# Mutations in a minibinder against a Morganella transcriptional regulator

The target was a helix-turn-helix transcriptional regulator from Morganella.

Target sequence: MTNKNIYISAQVGHRIRVIRKSLSISGKQLAQIVGISQQQISRYETGKTTIMVDTLVYISRALNVPVSELLPQHCDNLKTIS

Starting binder sequence: MSEELREVIEILAENLDQVREYLRQIPENYSGPEGRELERVFKKYRREIMREIFEVMEELEAEEEEQ

The predicted pose of the binder on its target:
């Protein structure tokens, strides 16, 4: 329950998943738009693989949101650990 | 106590490495509005993470002096 979102890569992936689901876009659909496998989308959304800047921008365009929406506003999750 | 603080520092250090890598990529790939927005956000993260590392290190030093 605790610590699952303490790394920035996990926070970014979580943001992608939340926004994707809010737009009713499946992981498979997002993968098709971006041009990668559904498995790779899952790895990004769970934070298992760091997303390169190029890919972040491409995902933001696919979701039609500013790239900053894929990023947490603050590193607040780091403070909740202590 | 000291073990928890050391783990926090390791986590913060890994996040700082990720932020530094993102900042390295931005000037080469995106010089327009998206690049400037990303740069602003990641520089903010860098400042926040470095401040937290400094604060945790001070706390760790204080605990070690009490022993």
């Amino acid at each position: 329950m605790t610590n699952k979102n303490i790394y920035i890569s996990a926070q970014v992936g979580h943001r992608i998943r939340v926004i994707r689901k809010s737009l009713s876009i499946s992981g498979k659909q997002l993968a098709q738009i971006v041009g990668i496998s559904q498995q790779q989308i899952s790895r990004y959304e769970t934070g298992k693989t760091t997303i390169m800047v190029d890919t972040l921008v491409y995902i933001s365009r696919a979701l039609n949101v500013p790239v900053s929406e894929l990023l947490p506003q603050h590193c607040d999750n780091l403070k909740t650990i202590s | 106590m000291s073990e928890e603080l050391r783990e926090v520092i390791e986590i913060l250090a890994e996040n700082l490495d990720q932020v530094r890598e993102y900042l390295r990529q931005i000037p080469e790939n995106y010089s327009g509005p998206e690049g400037r927005e990303l740069e602003r956000v990641f520089k903010k993260y860098r400042r926040e993470i470095m401040r937290e590392i400094f604060e945790v290190m001070e706390e760790l030093e204080a605990e070690e002096e009490e022993q």

All structures and binding effects were predicted from computer models of the interface, and none was measured.

1. When introduced into the starting binder, the first template, the mutation of isoleucine 26 to threonine was predicted to impair binding severely. Ile26, in helix 1, had only grazed the target's Val53, and the variant could not be placed reliably on the target. So slight a contact did not explain the loss, though a smaller, polar side chain may have weakened the binder's own packing. The template was kept.

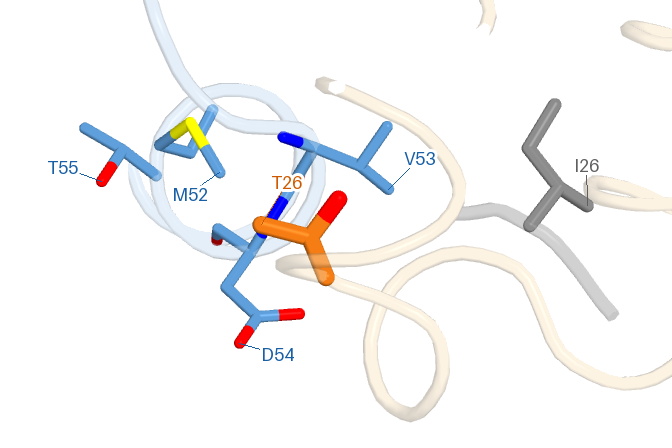
Isoleucine 26 to threonine, overlaid on the template's pose near target Val53 and Asp54, with the old side chain gray, the new one orange and target residues blue. These views use one predicted model apiece and draw its polar contacts as dashes; the discussion ignores those that don't recur across predictions.

2. Taken alone, the glutamate 34 to lysine variant was expected to bind far less tightly than the template. Glu34, in helix 2, had formed a salt bridge with the target's Arg61, whereas the variant had no dependable bound arrangement. Reversing the charge probably replaced an attraction with a repulsion, and the glutamate was retained.

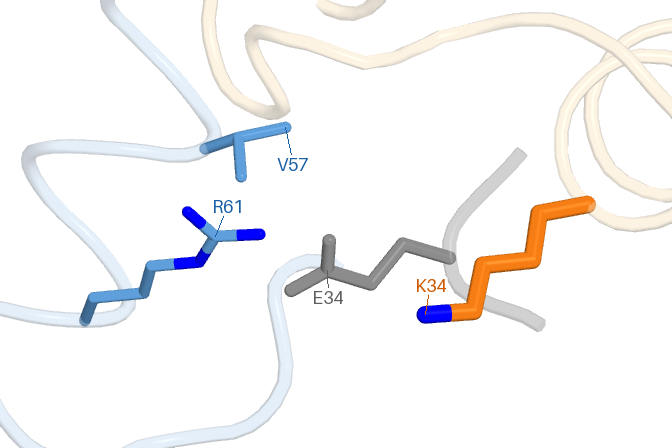
Glutamate 34 to lysine, overlaid on the template's pose beside target Val57 and Arg61.

3. Changing glutamate 37 to aspartate was computed to be unfavorable. Glu37, in helix 2, had rested against the target's Ser68, but Asp37 made no lasting contact, and the binder's Glu48 also lost its hydrogen bond to target His74. Aspartate has the same charge with one methylene group fewer, so the loss seemed a matter of reach. The mutation was dropped.

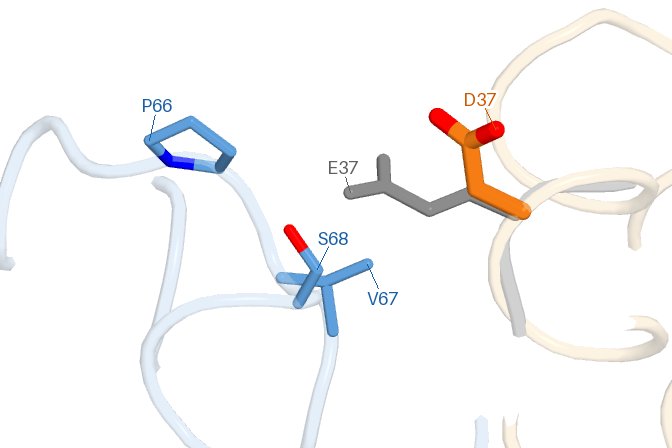
Glutamate 37 to aspartate, with target Pro66, Val67 and Ser68.

4. All told, the valine 8 to phenylalanine variant was predicted to bind about as well as the template. Val8, in helix 1, had lain at the edge of contact with the target's Ile81, and the larger ring packed against that residue. The site evidently had room for a bulky hydrophobic group, but the added contact brought no clear benefit, and the template stood.

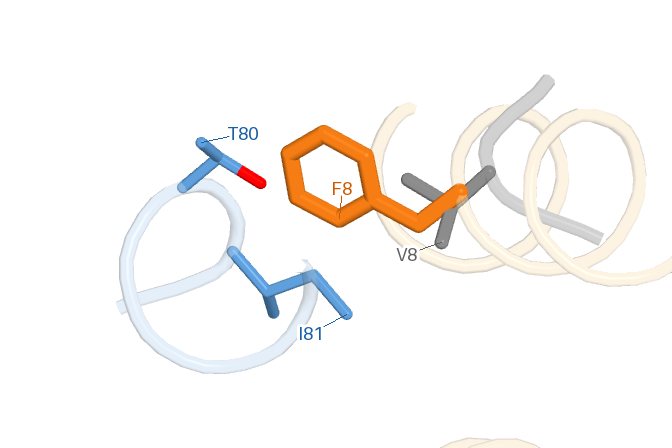
Valine 8 to phenylalanine, with target Thr80 and Ile81.

5. In modelled binding, the tyrosine 45 to tryptophan variant was essentially unchanged. Tyr45, in helix 2, had lain against target Pro72, His74 and Cys75 and hydrogen-bonded to the Pro72 backbone. Tryptophan kept that bond and traded His74 for target Ile8 and Leu71. The binder's Gln18 exchanged a hydrogen bond to the target's Ser9 backbone for contact with Thr50, while binder Glu52 reached target Leu78. Gains and losses apparently balanced, and the mutation was not adopted.

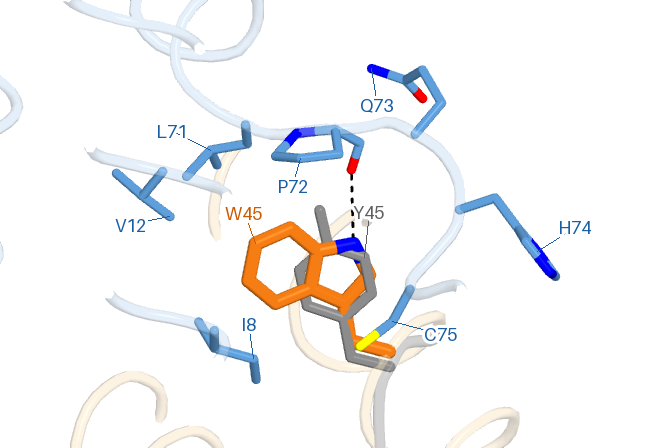
Tyrosine 45 to tryptophan, with target Ile8 and Leu71 through Cys75.

6. When introduced into this binder, glutamate 48 to aspartate had little predicted effect on binding. Glu48, in helix 2, had hydrogen-bonded to target His74 and the backbone of Cys75. Asp48 lost these bonds and sat near the like charge of target Asp76, and binder Lys44 lost its bond to the target's Gln73 backbone. That these changes cost so little suggested that this polar network contributed little overall. The template was kept.

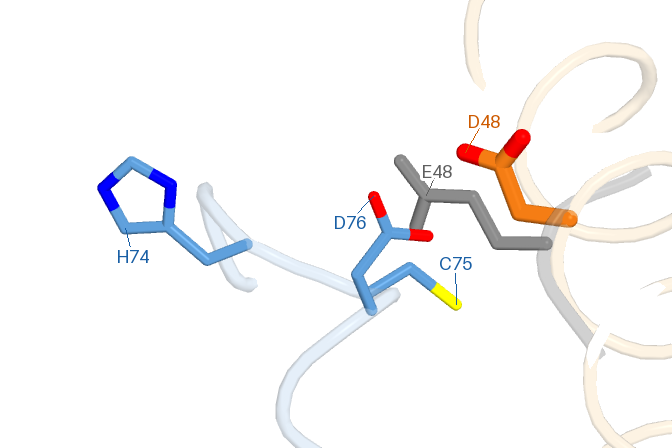
Glutamate 48 to aspartate, with target His74, Cys75 and Asp76.

7. On its own, the tyrosine 45 to leucine variant was expected to bind more tightly than the template. Leucine still touched target Pro72 and His74, but gave up Cys75 and the backbone hydrogen bond. The binder's Asn15 gained packing and a backbone hydrogen bond with target Leu78, and binder Leu12 moved from Leu78 to Lys79. Binder Glu48 and Ile49 lost contacts with target His74 and Cys75, respectively. A compact aliphatic side chain may have let this end of the target settle better than either aromatic ring had. The variant became the template.

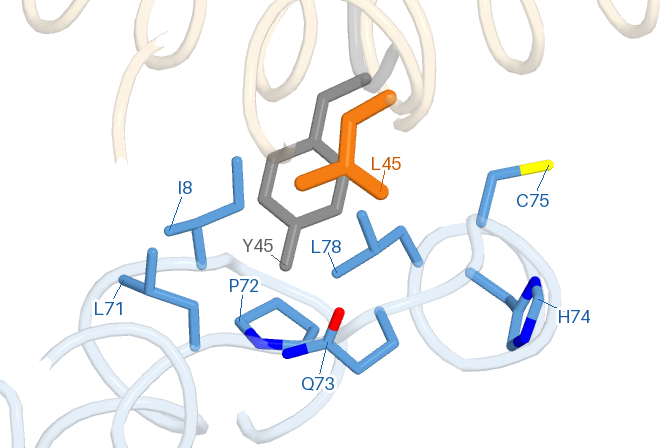
Tyrosine 45 to leucine, with target Leu71 through Cys75 and Leu78.

8. Replacing glutamate 48 with asparagine was computed to be favorable. Glu48 had packed against target Cys75 and bonded to its backbone, whereas Asn48 only brushed Gln73. The binder shifted, bringing its Gln18, Leu38 and Val41 against target Thr50, Val57 and Ser68, respectively. In exchange, binder Leu12 and Glu14 left target Lys79 and Tyr7, and Asn15 lost its bond to target Leu78. Since aspartate had not helped on the earlier template, losing the charge perhaps mattered more than shortening the side chain. This mutation was carried forward.

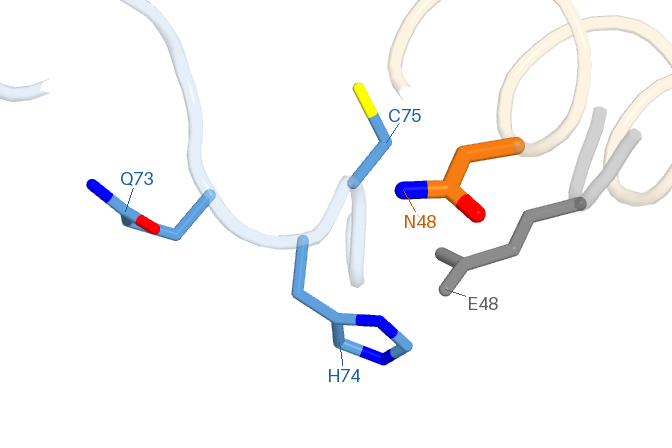
Glutamate 48 to asparagine, with target Gln73, His74 and Cys75.

9. Overall, the tyrosine 22 to phenylalanine variant was predicted to bind more weakly. Tyr22, in helix 1, had packed against target Val53 and hydrogen-bonded to the backbone of Ile51. Phenylalanine preserved the packing but lacked the hydroxyl needed for the bond, the likeliest cause of the loss. New contacts from binder Tyr30 and Arg51 to target Val53 and Leu78 did not compensate, and binder Glu52 slipped off target Cys75. The tyrosine stayed.

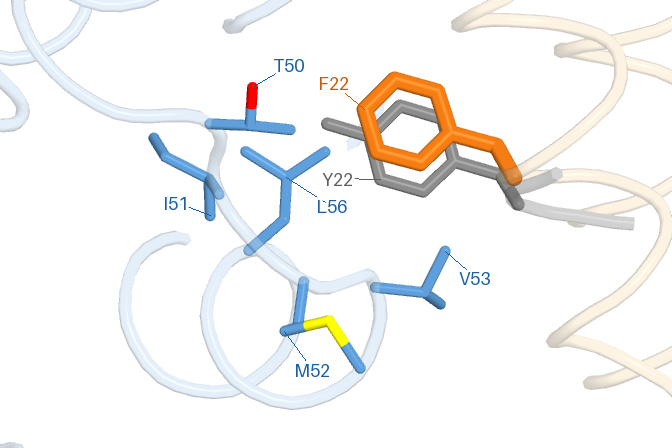
Tyrosine 22 to phenylalanine, with target Thr50 through Val53 and Leu56.

10. The variant combining valine 8 to leucine, glutamate 52 to aspartate and valine 56 to alanine was about unchanged in predicted binding. Leu8 kept the valine's contacts with target Ile6 and Ile81 and added Asn77 and Leu78. In helix 2, Asp52 hydrogen-bonded to target Asn77 where Glu52 had rested on Cys75, and Ala56, like the valine, scarcely reached target Leu78. The individual effects could not be separated, and none of the mutations was kept from this variant.

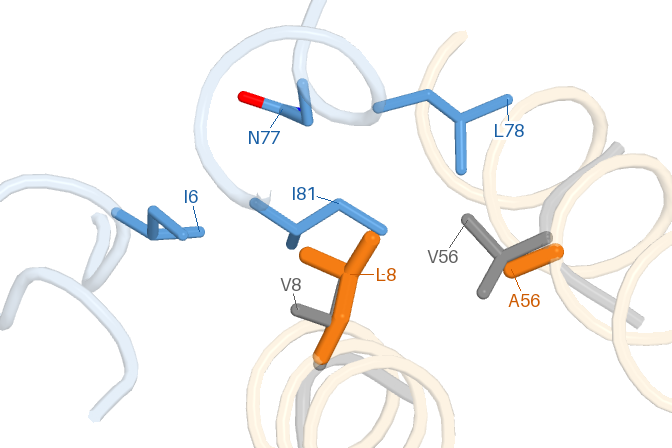
Valine 8 to leucine and valine 56 to alanine, with target Ile6, Asn77, Leu78 and Ile81.

11. Introducing glutamate 14 to lysine was predicted to impair binding. Both side chains at this helix 1 position made only glancing contact with the target's Tyr7, and the one new contact lay far away, between binder Glu52 and target Asp76. The contacts offered no clear explanation, although the charge reversal may have acted at longer range. The template was kept.

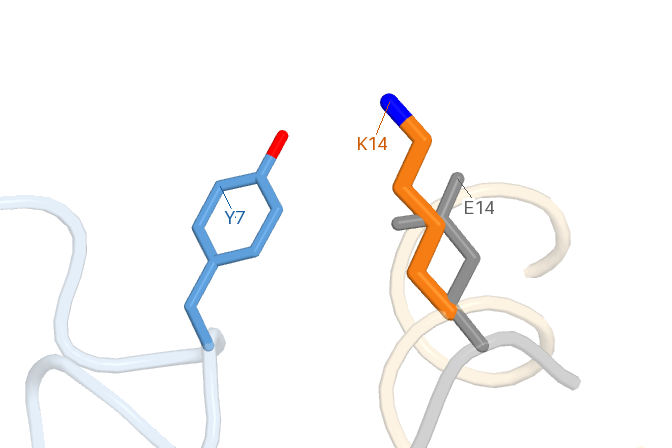
Glutamate 14 to lysine, beside target Tyr7.

12. Taken alone, the leucine 5 to phenylalanine variant was expected to bind much less tightly. Leu5, near the start of helix 1, had just reached the target's Ile81, and with phenylalanine the model found no trustworthy complex. A rigid ring may have crowded this site or disturbed the binder's helices, but the faint original contact could not establish either cause. Leucine was retained.

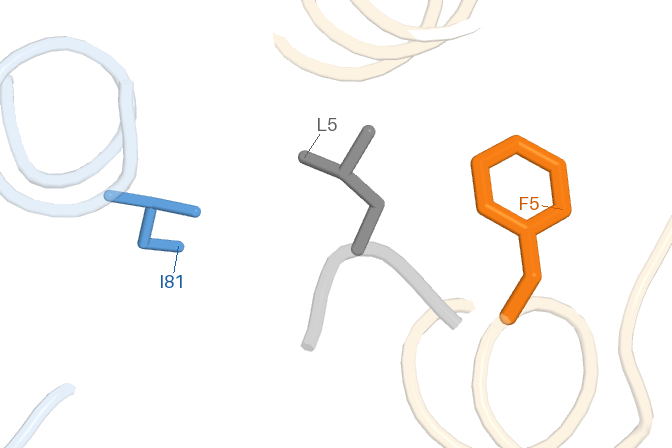
Leucine 5 to phenylalanine, overlaid on the template's pose beside target Ile81.

13. Together, valine 8 to alanine, glutamine 18 to arginine and valine 41 to isoleucine were computed to be strongly unfavorable. Val8 had contacted target Ile6 and Ile81, Gln18 had lain against target Ile8 and Thr50, and Val41 had met target Ser68. The variant's position on the target was uncertain. Lost hydrophobic surface at 8, a long charged side chain at 18 or extra bulk at 41 could each have contributed. All were discarded.

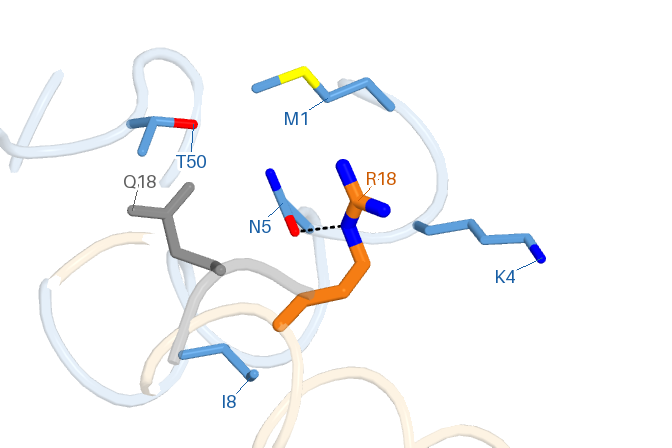
Glutamine 18 to arginine, with target residues including Lys4, Ile8 and Thr50.

14. All told, the asparagine 15 to methionine variant was predicted to bind far more weakly. Asn15, in helix 1, had hydrogen-bonded to the backbone of target Ile6 and Ile8 while packing against Tyr7 and Ile8. Methionine touched target Ile8 and Leu78 but made neither bond. Binder Gln18 left target Thr50 to bond with the Ile8 backbone, and binder Leu45 lost target Leu71. Hydrophobic contact, even with additions from binder Leu12 and Tyr30, apparently could not replace an amide matched to the target's main chain. The template stood.

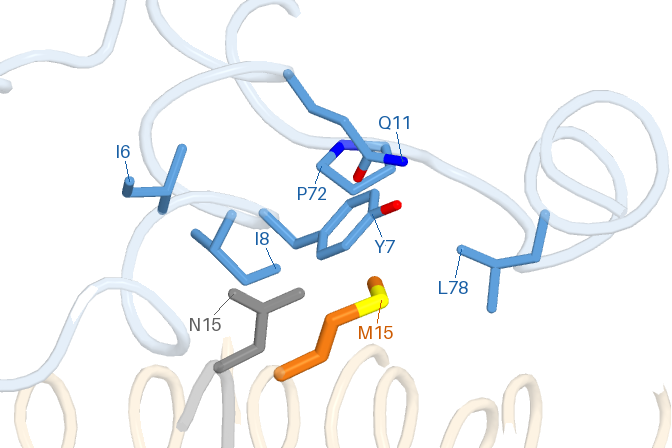
Asparagine 15 to methionine, with target Ile6, Tyr7, Ile8 and Leu78.

15. Predicted binding of the variant carrying tyrosine 30 to phenylalanine, serine 31 to glycine and valine 41 to glutamate was roughly unchanged. In the loop between the helices, Tyr30 had touched only target Val57, whereas Phe30 also covered Val53 and Asp54. Neither serine nor glycine at 31 held a contact. Glu41 met target Ser68 as the valine had, but binder Phe42 lost target Val67. The mutations might have been individually neutral or might have offset one another, and the set was not adopted.

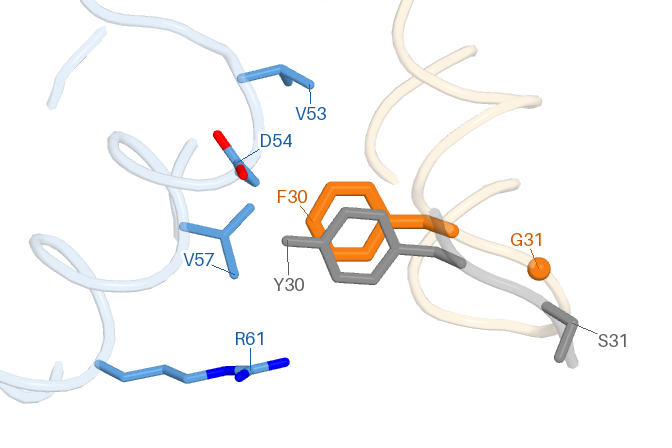
Tyrosine 30 to phenylalanine and serine 31 to glycine, with target Val53, Asp54, Val57 and Arg61.

16. When introduced by itself, tyrosine 30 to phenylalanine was predicted to improve binding. The ring again extended its contact from target Val57 to Val53 and Asp54, although binder Leu45 lost target Ile8. Unlike that of Tyr22, this hydroxyl had made no hydrogen bond to the target, and removing it probably let the ring sit more closely on the valines. The result implied that Gly31, Glu41 or both had masked the benefit in the previous variant. Phe30 joined the template.

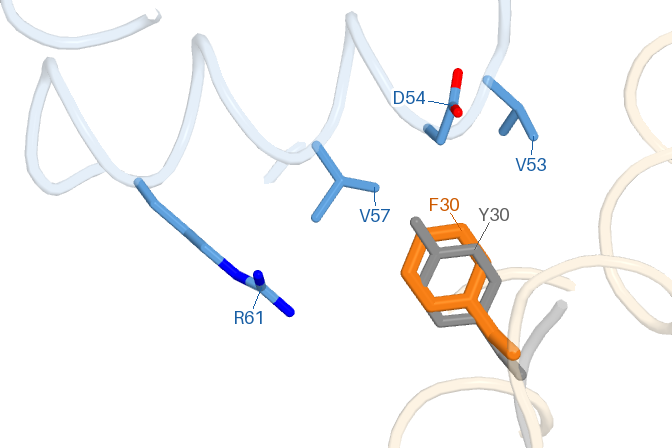
Tyrosine 30 to phenylalanine, with target Val53, Asp54, Val57 and Arg61.

17. Taken alone, the isoleucine 11 to valine variant was expected to bind less tightly than the template. Both residues packed from helix 1 against target Ile6 and Tyr7. With valine, however, the binder's Val8 lost target Ile6 and Ile81, while Glu14 gained target Tyr7. The extra carbon of isoleucine may have helped seat this whole hydrophobic patch, and it was retained.

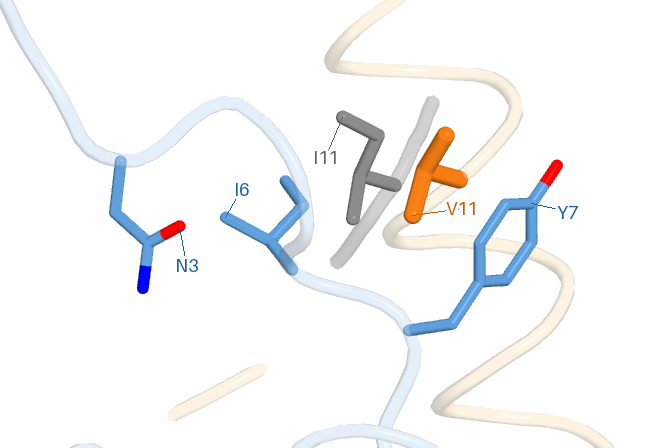
Isoleucine 11 to valine, with target Asn3, Ile6 and Tyr7.

18. The combination of glutamine 18 to leucine, valine 19 to threonine and glutamine 25 to phenylalanine was computed to be highly unfavorable. Along helix 1, Gln18 had contacted target Ile8 and Thr50, and Val19 had skimmed Ile8. Gln25 had packed against target Met52 and Val53 and hydrogen-bonded to the Val53 backbone. No reliable complex emerged. Phenylalanine could not have supplied that bond, but either of the other mutations might also have been responsible. The template was kept.

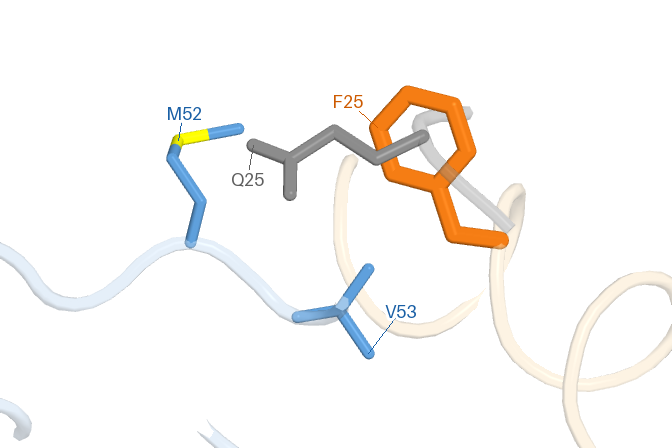
Glutamine 25 to phenylalanine, with target Met52 and Val53.

19. Overall, the variant with valine 8 to leucine, isoleucine 49 to threonine and glutamate 61 to alanine was predicted to bind more strongly. Leu8 added target Asn77 to the valine's contacts with Ile6 and Ile81. In helix 2, Thr49 gave up a marginal contact with target Cys75, and binder position 61 had no steady contact before or after. Binder Glu59 gained target Leu78, while Glu52 left Cys75. Fuller packing at 8 was a plausible contributor, but leucine had also appeared in the neutral variant 10 and was never tested alone. All three mutations were carried forward.

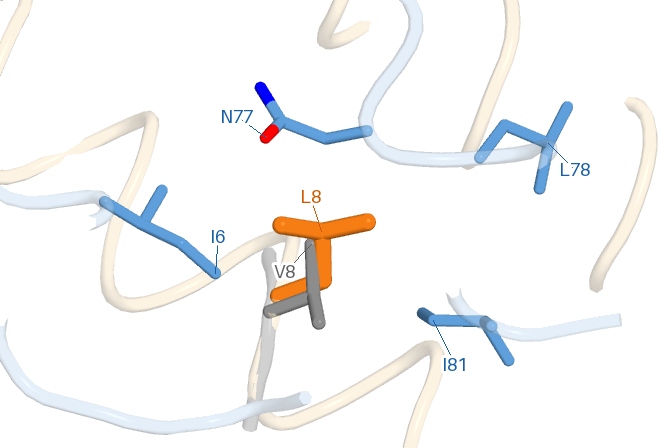
Valine 8 to leucine, with target Ile6, Asn77, Leu78 and Ile81.

Variant 19 was the best design, with a confidently modelled interface and far better predicted binding than the starting binder. It carried Leu8, Phe30, Leu45, Asn48, Thr49 and Ala61.

Final binder sequence: MSEELRELIEILAENLDQVREYLRQIPENFSGPEGRELERVFKKLRRNTMREIFEVMEELAAEEEEQ

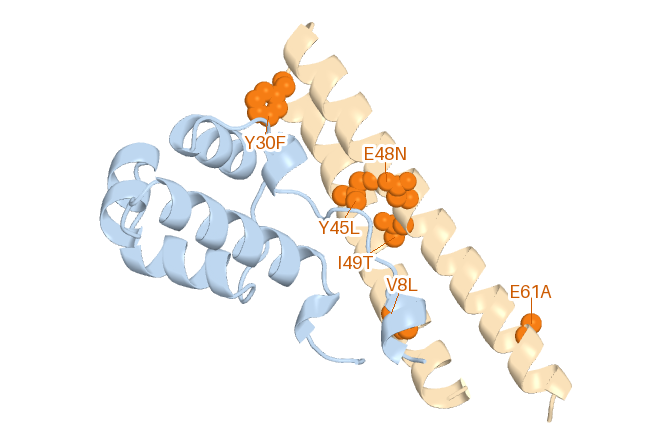
The whole final complex, with the target pale blue, the binder pale orange and the side chains that differ from the start as orange spheres.

Against this target, the predictions favored a binder with polar side chains that met the target's backbone: Asn15 at target Ile6 and Ile8, and Tyr22 at target Ile51. Gln25 made a similar bond to target Val53, though it was not tested alone. They also favored an acidic residue at 34 opposite target Arg61, the reach of glutamate at 37, and neutral asparagine at 48.

Around these anchors, the predictions favored hydrophobic side chains of suitable size: isoleucine at 11 against target Ile6 and Tyr7, phenylalanine at 30 over target Val53 and Val57, and leucine rather than an aromatic residue at 45 beside target Leu71 and Pro72. Binder Leu38 and Phe42 added packing around target Val67, and position 8 accepted valine, leucine or phenylalanine near target Ile81. The changes to avoid, by these predictions, were removing the hydrogen-bonding groups at 15 or 22, placing lysine at 14 or 34, shortening 11 or 37, and introducing phenylalanine at 5 or threonine at 26, where even residues that hardly touched the target proved sensitive.